# Residue replacements in a minibinder against a DUF4261 protein

The target is a DUF4261 domain-containing protein from Planctomycetota.

Target sequence: MPFSNPFRRSKSADAKPSGNAAENSEDPTRHCFVLCEHAQPGDLSEADQIVAEVFGPGYSADTSEPKVISVMHGKETVGFLAHMPAPIPEGEAEENAAGNFLWPDGKEKVAQHQSHIIVTNVGGSSESAIGSALTVSRLALVALRLYDGMGVYWGNASVCNSREVFESFCEDMSEEQLPVPAWLRFQFGPASENEIGVYTLGMRQFGLMELEVDRCSMDLGELFEFVSNLAHYLILSGPVIEDGNTVGGSEEERILVRHRPSMIEKSRKVYKIVFE

Starting binder: DDDDDDDEEERERERREQLEEYIEVLKAMLKIFLKRLDNSDDDDGDDDERRARLIADFQEALVAIARVLFKNKYDDTDDYREFIRRLRKEVLED

Modelled complex:
């Protein structure tokens, strides 16, 4: 049999019935914040060109209101870019920029923001959670370019990514190739002298349990890639990994997944990934 | 010493001014949204139900925004929903 998907679930001899039904409903994300160093917007004359480049033909910008740019598809409003000439209050963005290994100085950089763009998707109610997140991501890409943003604060995942990293994740994004690390917080920490753990925030935007690793001997980059790829699979496939299933690319890499209380929020179950 | 009290009073005044600015921006977004929703009807019967769903979805988006921006003043999602509901009422009554 050809190998096709390293995260394809398989039944384990120790598998137990899933208990994941009621705890996974969350509203899809419909907003984020683009963080800008300068208090005043610069030249906005390229708004139509930037919208057309990010969204494609038939999309445009309406700049007729002073503080709010509307992104349009024909006559319909896709979303808003609303300029706030002040930082996000109370250090909210700075605190949520801390601890992102992809942006080690993110807290210090975000502390320099003097304005932000409220990015809002107002598309139809039938838009999927994936569709909504992709639209918010495209609106954020427009805002980053138009307002020369330094990064994106994805509030529903408590994560800030630099402009460069966010744009890299979103390159070639589609409904089949999701910029998952733009939508999730990955919080790494030591578990023992030679082991690390990780937990995610943001899987609940898609009606899924978060992912957790209590301890693992992988290096941080390997663990990030593994957890990000598993998140991608679950977001596309839904809650298809049952308690006790295994994942992995070979018989030597059967990795157990359990439905267990979260190490950070005991009232919620998570996908607990067990390496050994 | 009164210097710390003066600094706290100054920060509270700045927060109130920022809150007023956010309210004006949220009002502008809601006003634009409602105006364009009225201008884009293509089907009379389904448009009423579709409009109600779109308005509800947008209000939930505004609640989510308010939760991030005003979390120091509001601790509960229902408080943010009530804030946005009052805001919508102000816009519609103009």
């Amino acid at each position: 049999m050809p190998f096709s998907n390293p995260f394809r679930r398989s039944k384990s001899a120790d598998a137990k019935p899933s208990g994941n039904a009621a705890e996974n409903s969350e509203d899809p994300t419909r907003h984020c914040f683009v963080l800008c160093e300068h208090a005043q917007p610069g030249d906005l004359s390229e708004a139509d060109q930037i919208v057309a480049e990010v969204f494609g033909p038939g999309y445009s910008a309406d700049t007729s209101e002073p503080k709010v740019i509307s992104v349009m598809h024909g006559k319909e409003t896709v979303g808003f870019l609303a300029h706030m000439p002040a930082p996000i209050p109370e250090g909210e963005a700075e605190e949520n920029a801390a601890g992102n290994f992809l942006w080690p100085d993110g807290k210090e950089k975000v502390a320099q923001h003097q304005s932000h763009i409220i990015v809002t998707n107002v598309g139809g109610s039938s838009e999927s959670a994936i569709g909504s997140a992709l639209t918010v991501s495209r609106l954020a890409l427009v805002a980053l370019r138009l307002y020369d943003g330094m990064g994106v604060y994805w509030g529903n995942a408590s994560v800030c990514n630099s402009r460069e990293v966010f744009e890299s994740f979103c390159e070639d994004m589609s409904e089949e190739q999701l910029p998952v690390p733009a939508w999730l917080r990955f919080q790494f920490g030591p578990a023992s002298e030679n082991e690390i753990g990780v937990y995610t925030l943001g899987m609940r935007q898609f009606g899924l349990m978060e992912l957790e690793v209590d301890r693992c001997s992988m290096d941080l980059g390997e663990l990030f890639e593994f957890v990000s790829n598993l998140a991608h699979y679950l977001i596309l496939s839904g809650p298809v990994i049952e308690d006790g299933n295994t994942v992995g690319g070979s018989e030597e890499e059967r990795i157990l997944v359990r439905h267990r209380p979260s190490m950070i929020e005991k009232s919620r179950k998570v996908y607990k990934i067990v390496f050994e | 010493d009164d210097d710390d009290d003066d600094d706290e009073e100054e920060r509270e005044r700045e927060r109130r001014e920022q809150l007023e600015e956010y309210i004006e921006v949220l009002k502008a977004m809601l006003k634009i949204f409602l105006k364009r929703l009225d201008n884009s009807d293509d089907d009379d019967g389904d448009d009423d139900e579709r409009r109600a769903r779109l308005i509800a979805d947008f209000q939930e988006a505004l609640v989510a925004i308010a939760r991030v921006l005003f979390k120091n003043k509001y601790d509960d999602t229902d408080d943010y929903r009530e804030f946005i509901r009052r805001l919508r009422k102000e816009v519609l009554e103009d």

All structures and outcomes here are computational predictions, untested by experiment.

## Glutamate 21 to phenylalanine, tyrosine 22 to glutamate, methionine 29 to tyrosine

These three replacements in binder helix 1 are predicted to impair binding severely, so the starting design remains the reference. Originally, Glu21 forms a salt bridge with target Lys67, Tyr22 rests on target Met84, Pro89 and His116, and Met29 covers target Val68, Phe80, Ala82 and Thr120. The mutant cannot be placed reliably. Adding charge and bulk at largely nonpolar contacts may be responsible, but the effects cannot be separated.

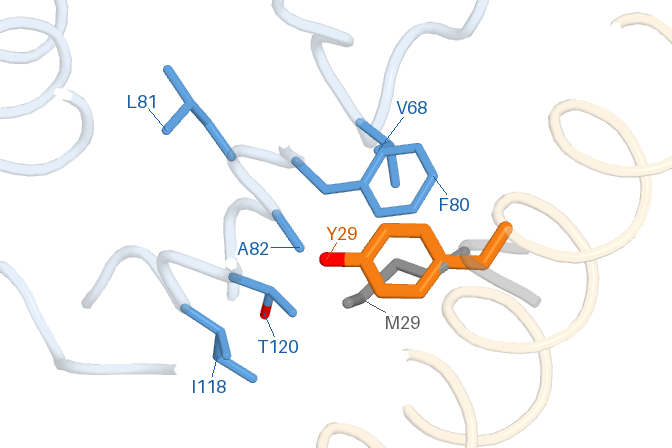
Methionine 29 to tyrosine, old side chain gray and new orange, with target residues including Val68, Phe80 and Ala82 in blue. In every panel, a dashed line is a polar contact in that particular model; a bond that most other predictions lack is treated as absent in the text.

## Alanine 61 to lysine

Lysine at this helix 2 position is expected to enhance affinity, and the mutant becomes the reference. Alanine touches only target Arg30. Lysine also reaches target Asn121 and Val122 and hydrogen-bonds to the backbone of Val122 and Gly123, which plausibly outweighs bringing a positive charge near Arg30.

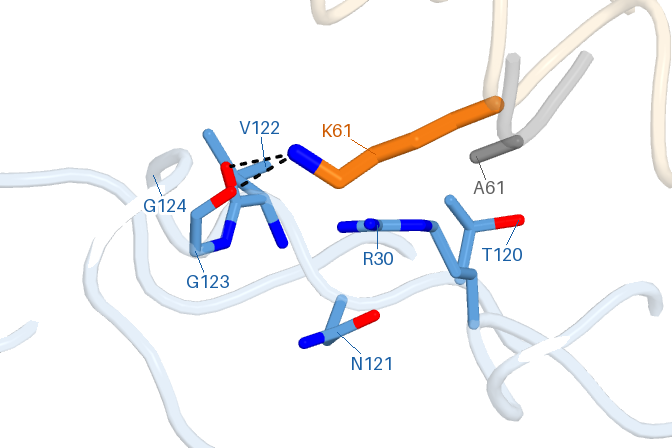
Alanine 61 to lysine, beside target Arg30, Asn121, Val122 and Gly123.

## Valine 25 to isoleucine

Isoleucine here in helix 1 leaves predicted binding essentially unchanged, so valine stays. It keeps valine's contact with target Met84 and adds target Lys67, Val68 and Ala82. Touching more residues evidently does not guarantee a gain.

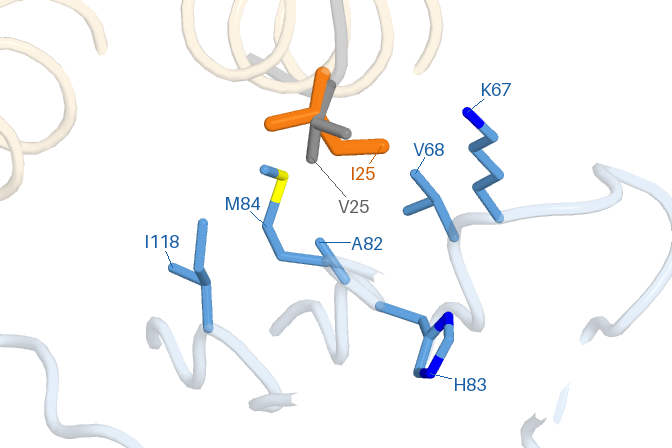
Valine 25 to isoleucine, with target Lys67, Val68, Ala82 and Met84.

## Glutamate 21 to alanine, phenylalanine 58 to tryptophan, lysine 61 to glutamate

Together these replacements are expected to reduce affinity sharply, and none is kept. Binder position 21 only grazes the target before and after, while Trp58 extends from target Phe80 to Thr120 and Val122. Glu61 exchanges lysine's backbone hydrogen bonds for bonds to target His31. Losing lysine's bonds or accommodating the larger ring could account for the drop.

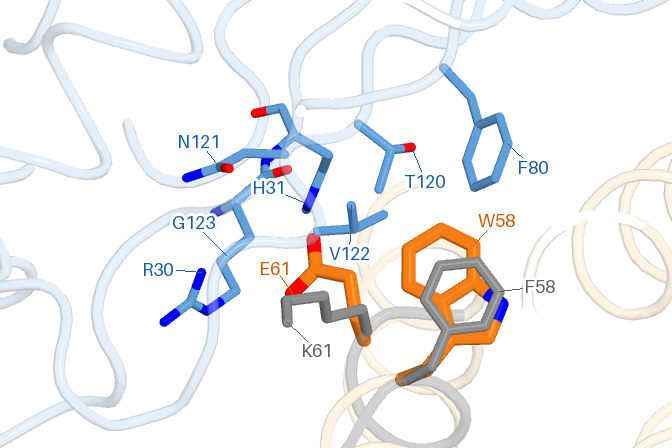
Lysine 61 to glutamate and phenylalanine 58 to tryptophan, with target Arg30, His31, Phe80 and Val122.

## Isoleucine 32 to glycine

Glycine is predicted to impair binding greatly, so the reference holds. In helix 1, Ile32 lies against target Glu65, Val68 and Phe80, whereas glycine scarcely reaches Phe80. The replacement probably costs both hydrophobic packing and helix stability, and a new salt bridge from binder Lys31 to target Glu65 does not compensate.

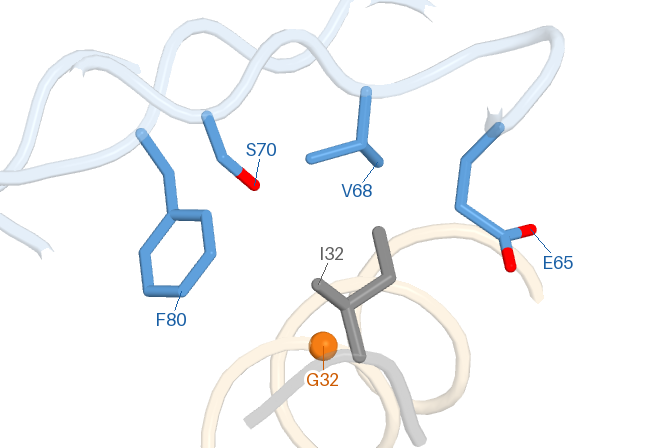
Isoleucine 32 to glycine, facing target Glu65, Val68 and Phe80.

## Phenylalanine 33 to leucine

Leucine at binder position 33 is predicted to improve binding and is carried forward. This helix 1 residue still meets target Phe80 and Val122 and now touches Thr77 too. A smaller, branched hydrophobic group may fit between them more comfortably than a rigid ring.

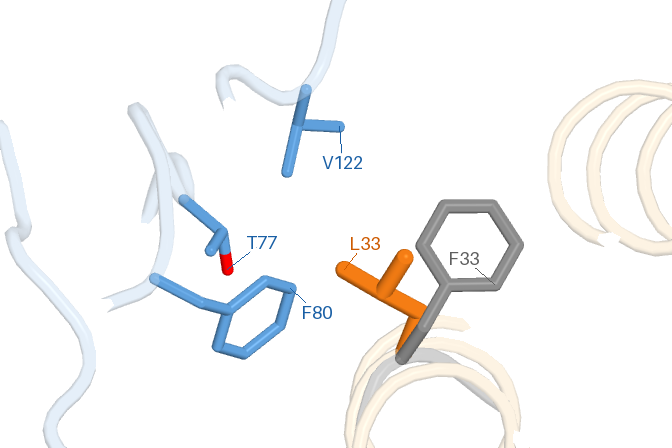
Phenylalanine 33 to leucine, among target Thr77, Phe80 and Val122.

## Alanine 64 to glutamine

This helix 2 replacement is expected to reduce affinity and is dropped. Alanine just brushes target His31, and glutamine makes similarly faint contact with target Asp27 and His31. The contacts do not explain the loss.

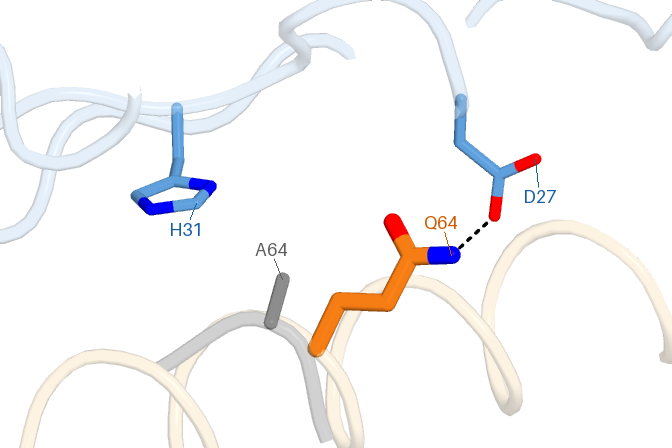
Alanine 64 to glutamine, near target Asp27 and His31.

## Methionine 29 to leucine, arginine 36 to asparagine, valine 68 to tyrosine

The triple mutant is predicted to impair binding, leaving the reference unchanged. Binder Leu29 keeps target Phe80 but trades Thr120 for Val68. Binder Asn36 retains a hydrogen bond to target Thr77 while losing arginine's links to Asp62, Ser70 and Met72. In helix 2, Tyr68 adds target His31, Phe33 and a backbone hydrogen bond to Gly155. The lost arginine interactions may outweigh these gains, though this mutant cannot establish that.

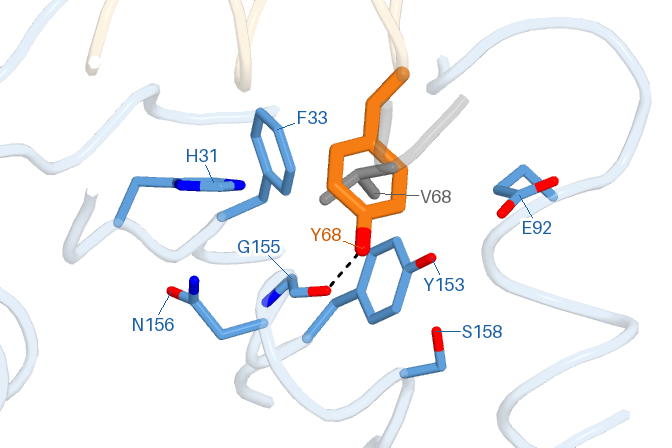
Valine 68 to tyrosine, with target His31, Phe33, Tyr153 and Gly155.

## Leucine 33 to arginine

With arginine here, affinity is expected to fall, so leucine stays. Of leucine's target partners, Thr77, Phe80 and Val122, only Val122 remains. A long, charged side chain seems less suited to this mostly nonpolar patch.

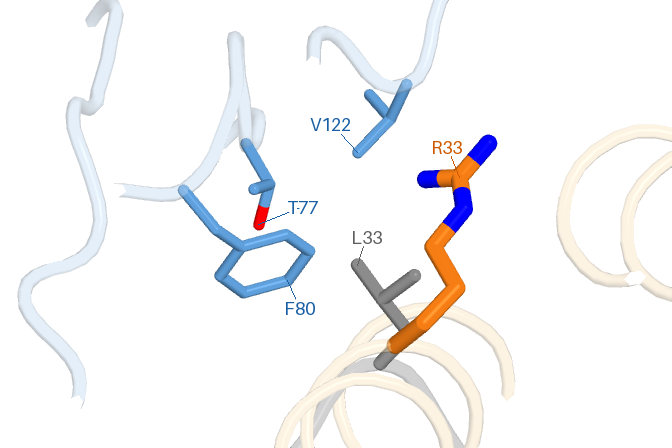
Leucine 33 to arginine, beside target Thr77, Phe80 and Val122.

## Arginine 36 to glutamine

Glutamine at this helix 1 position is predicted to impair binding and is not adopted. Arg36 forms a salt bridge with target Asp62, hydrogen-bonds to Ser70 and Thr77, and leans on Met72. Glutamine instead bonds to the backbone of target Lys75. Arginine's charge and reach probably sustain a network that a shorter, neutral amide cannot.

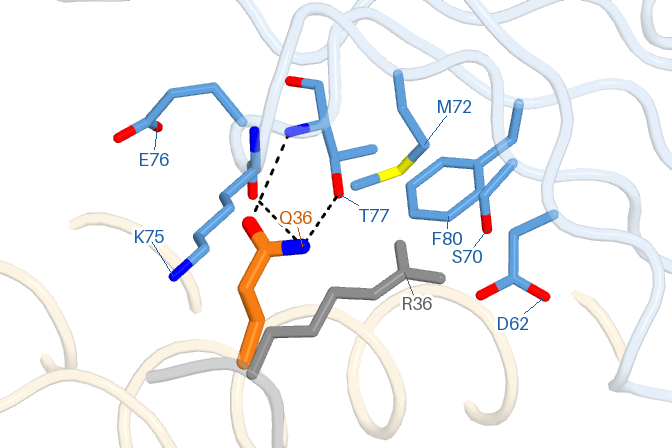
Arginine 36 to glutamine, with target Asp62, Ser70, Met72, Lys75 and Thr77.

## Leucine 69 to methionine

Methionine is expected to reduce affinity, so the reference keeps Leu69. This helix 2 side chain switches from target Pro89 to target Phe33, while binder Leu33 loses contact with target Phe80. That disturbance elsewhere may contribute.

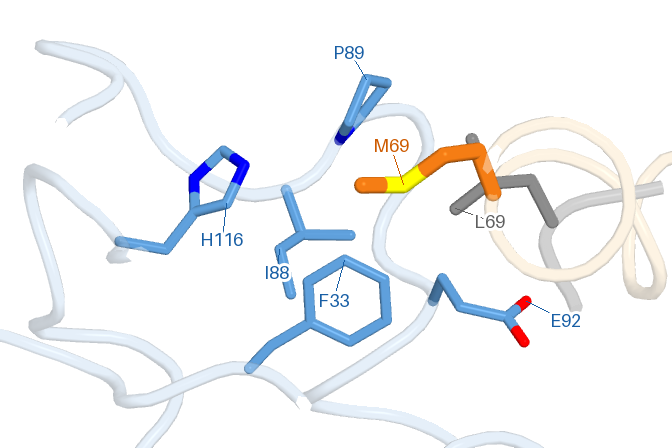
Leucine 69 to methionine, near target Phe33, Ile88 and Pro89.

## Glutamate 21 to tyrosine

Predicted binding is impaired by tyrosine, and Glu21 is retained. In the reference, this helix 1 glutamate only skims target Met84, whereas tyrosine lies against target Lys67, Met84 and Pro85. Binder Leu33 again loses target Phe80, so the added packing may come at the expense of the fit further along the helix.

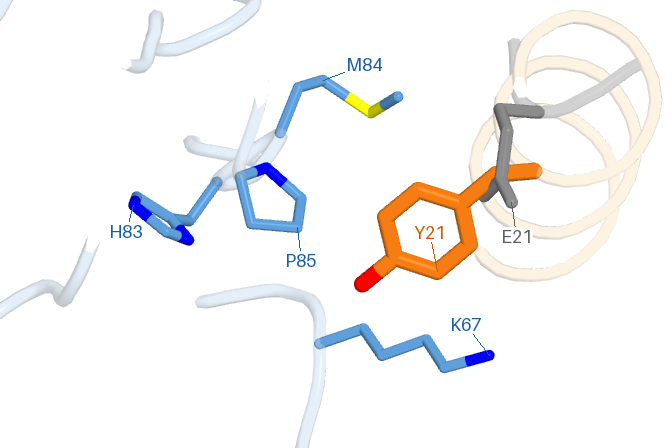
Glutamate 21 to tyrosine, with target Lys67, Met84 and Pro85.

## Alanine 28 to isoleucine, serine 40 to leucine, threonine 77 to glutamate

This combination is predicted to improve binding, and all three replacements enter the reference. In helix 1, Ala28 hardly reaches target Val68, while isoleucine sits against target Glu65, Lys67 and Val68. Binder Glu24 also gains a salt bridge to target Lys67. Binder positions 40, in a loop, and 77, in helix 3, make no lasting target contact before or after. The new packing offers a plausible explanation, but no replacement is tested alone.

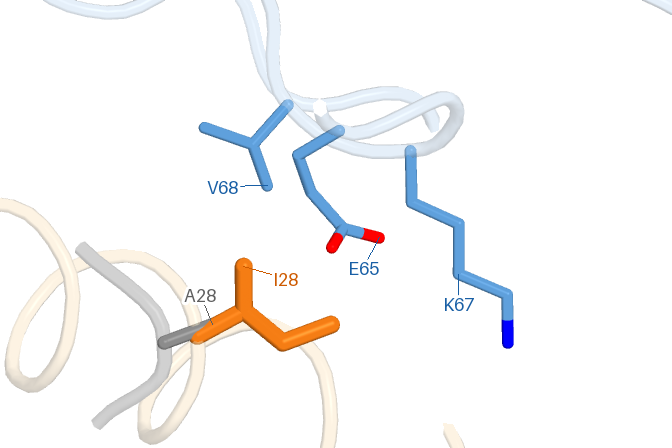
Alanine 28 to isoleucine, facing target Glu65, Lys67 and Val68.

## Aspartate 2 to arginine, arginine 36 to asparagine, valine 68 to isoleucine

Reduced affinity is expected for this mutant, which is set aside. Binder position 2 has no stable target contact either way, and binder residue 68 moves from target Phe33 to His31, Gly155 and Asn156. Binder Asn36 again keeps only the bond to target Thr77. This agrees with the glutamine result, although the other replacements may contribute.

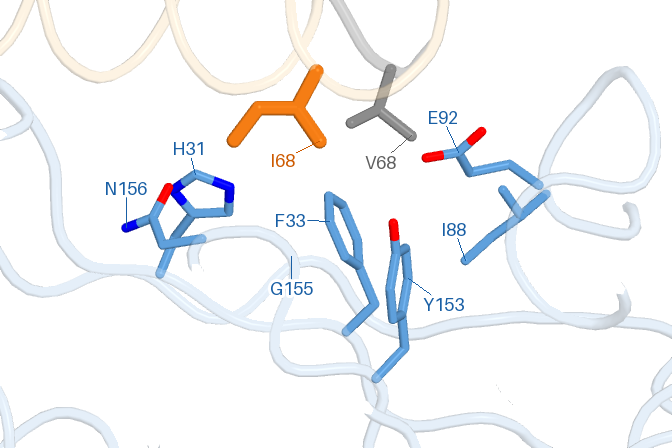
Valine 68 to isoleucine, with target His31, Phe33, Gly155 and Asn156.

## Glutamate 60 to alanine, alanine 64 to aspartate, isoleucine 65 to lysine

These helix 2 replacements are predicted to impair binding, and the reference stands. Ala60 gives up a faint contact with target Thr29, while Asp64 gains hydrogen bonds to target Thr29 and His31. Ile65 nestles among target His31, Phe33, Ile118 and Thr120. Lysine keeps only Thr120 of these, and bonds to the backbone of target Arg30 and Val119. The new polar contacts may not repay the lost hydrophobic packing.

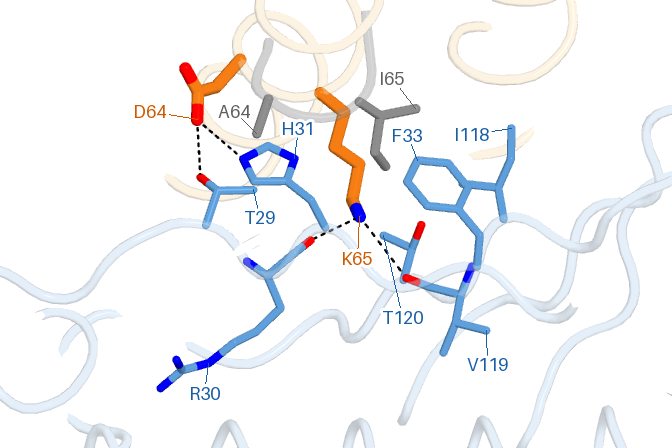
Isoleucine 65 to lysine and alanine 64 to aspartate, with target Thr29, His31, Phe33, Ile118 and Thr120.

## Glutamine 18 to lysine, methionine 29 to glutamate, glutamate 60 to tryptophan

A large reduction in affinity is expected, and the mutant is discarded. Binder residue 18 moves from target Ala86 to Pro89, and binder Trp60 engages target Asp27 and Arg30. Binder Met29 spans target Val68, Phe80, Ala82 and Ile118, but glutamate retains only Phe80. A carboxylate is probably costly on this nonpolar surface, although the binder also shifts position and the three effects are entangled.

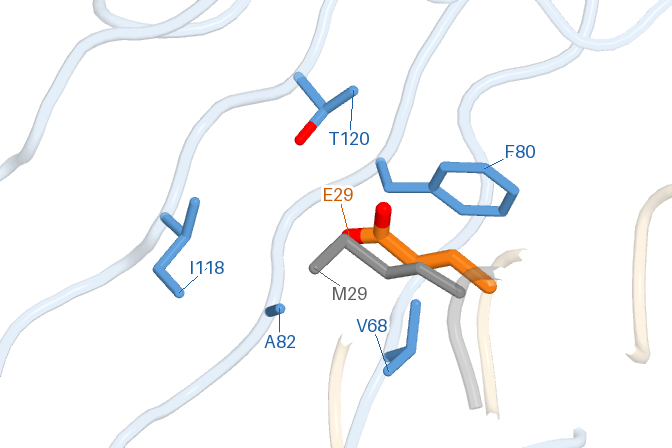
Methionine 29 to glutamate, with target Val68, Phe80, Ala82 and Ile118.

## The final design and what the target favors

The best design combines alanine 28 to isoleucine, phenylalanine 33 to leucine, serine 40 to leucine, alanine 61 to lysine and threonine 77 to glutamate. Together they are predicted to improve binding greatly over the start, with a confidently modelled interface.

Final binder: DDDDDDDEEERERERREQLEEYIEVLKIMLKILLKRLDNLDDDDGDDDERRARLIADFQEKLVAIARVLFKNKYDDEDDYREFIRRLRKEVLED

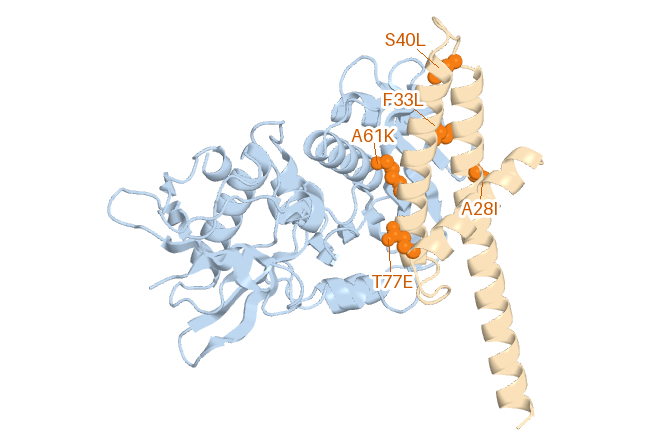
The final complex, with the target pale blue, the binder pale orange and side chains that differ from the start as orange spheres.

The predictions favor a hydrophobic face, built from two helices, against the target's strands. Binder Ile28, Met29, Ile32, Leu33 and Phe58 cover the region around target Val68, Phe80 and Val122, with leucine preferred to phenylalanine or arginine at 33. Binder Tyr22 and Val25 cover target Met84, and binder Ile65 covers target Phe33 and Ile118.

Around that face, they favor long, positively charged side chains: Arg36 reaching target Asp62, and Lys61 hydrogen-bonding around target Asn121. Binder Glu21 and Glu24 pair with target Lys67, and binder Lys71 with target Glu92.

The predictions argue against glycine at binder position 32, neutral amides at 36, tyrosine at 21, glutamine at 64 and methionine at 69. Charges at 22, 29 and 65 also look unfavorable, though that evidence comes only from combined replacements.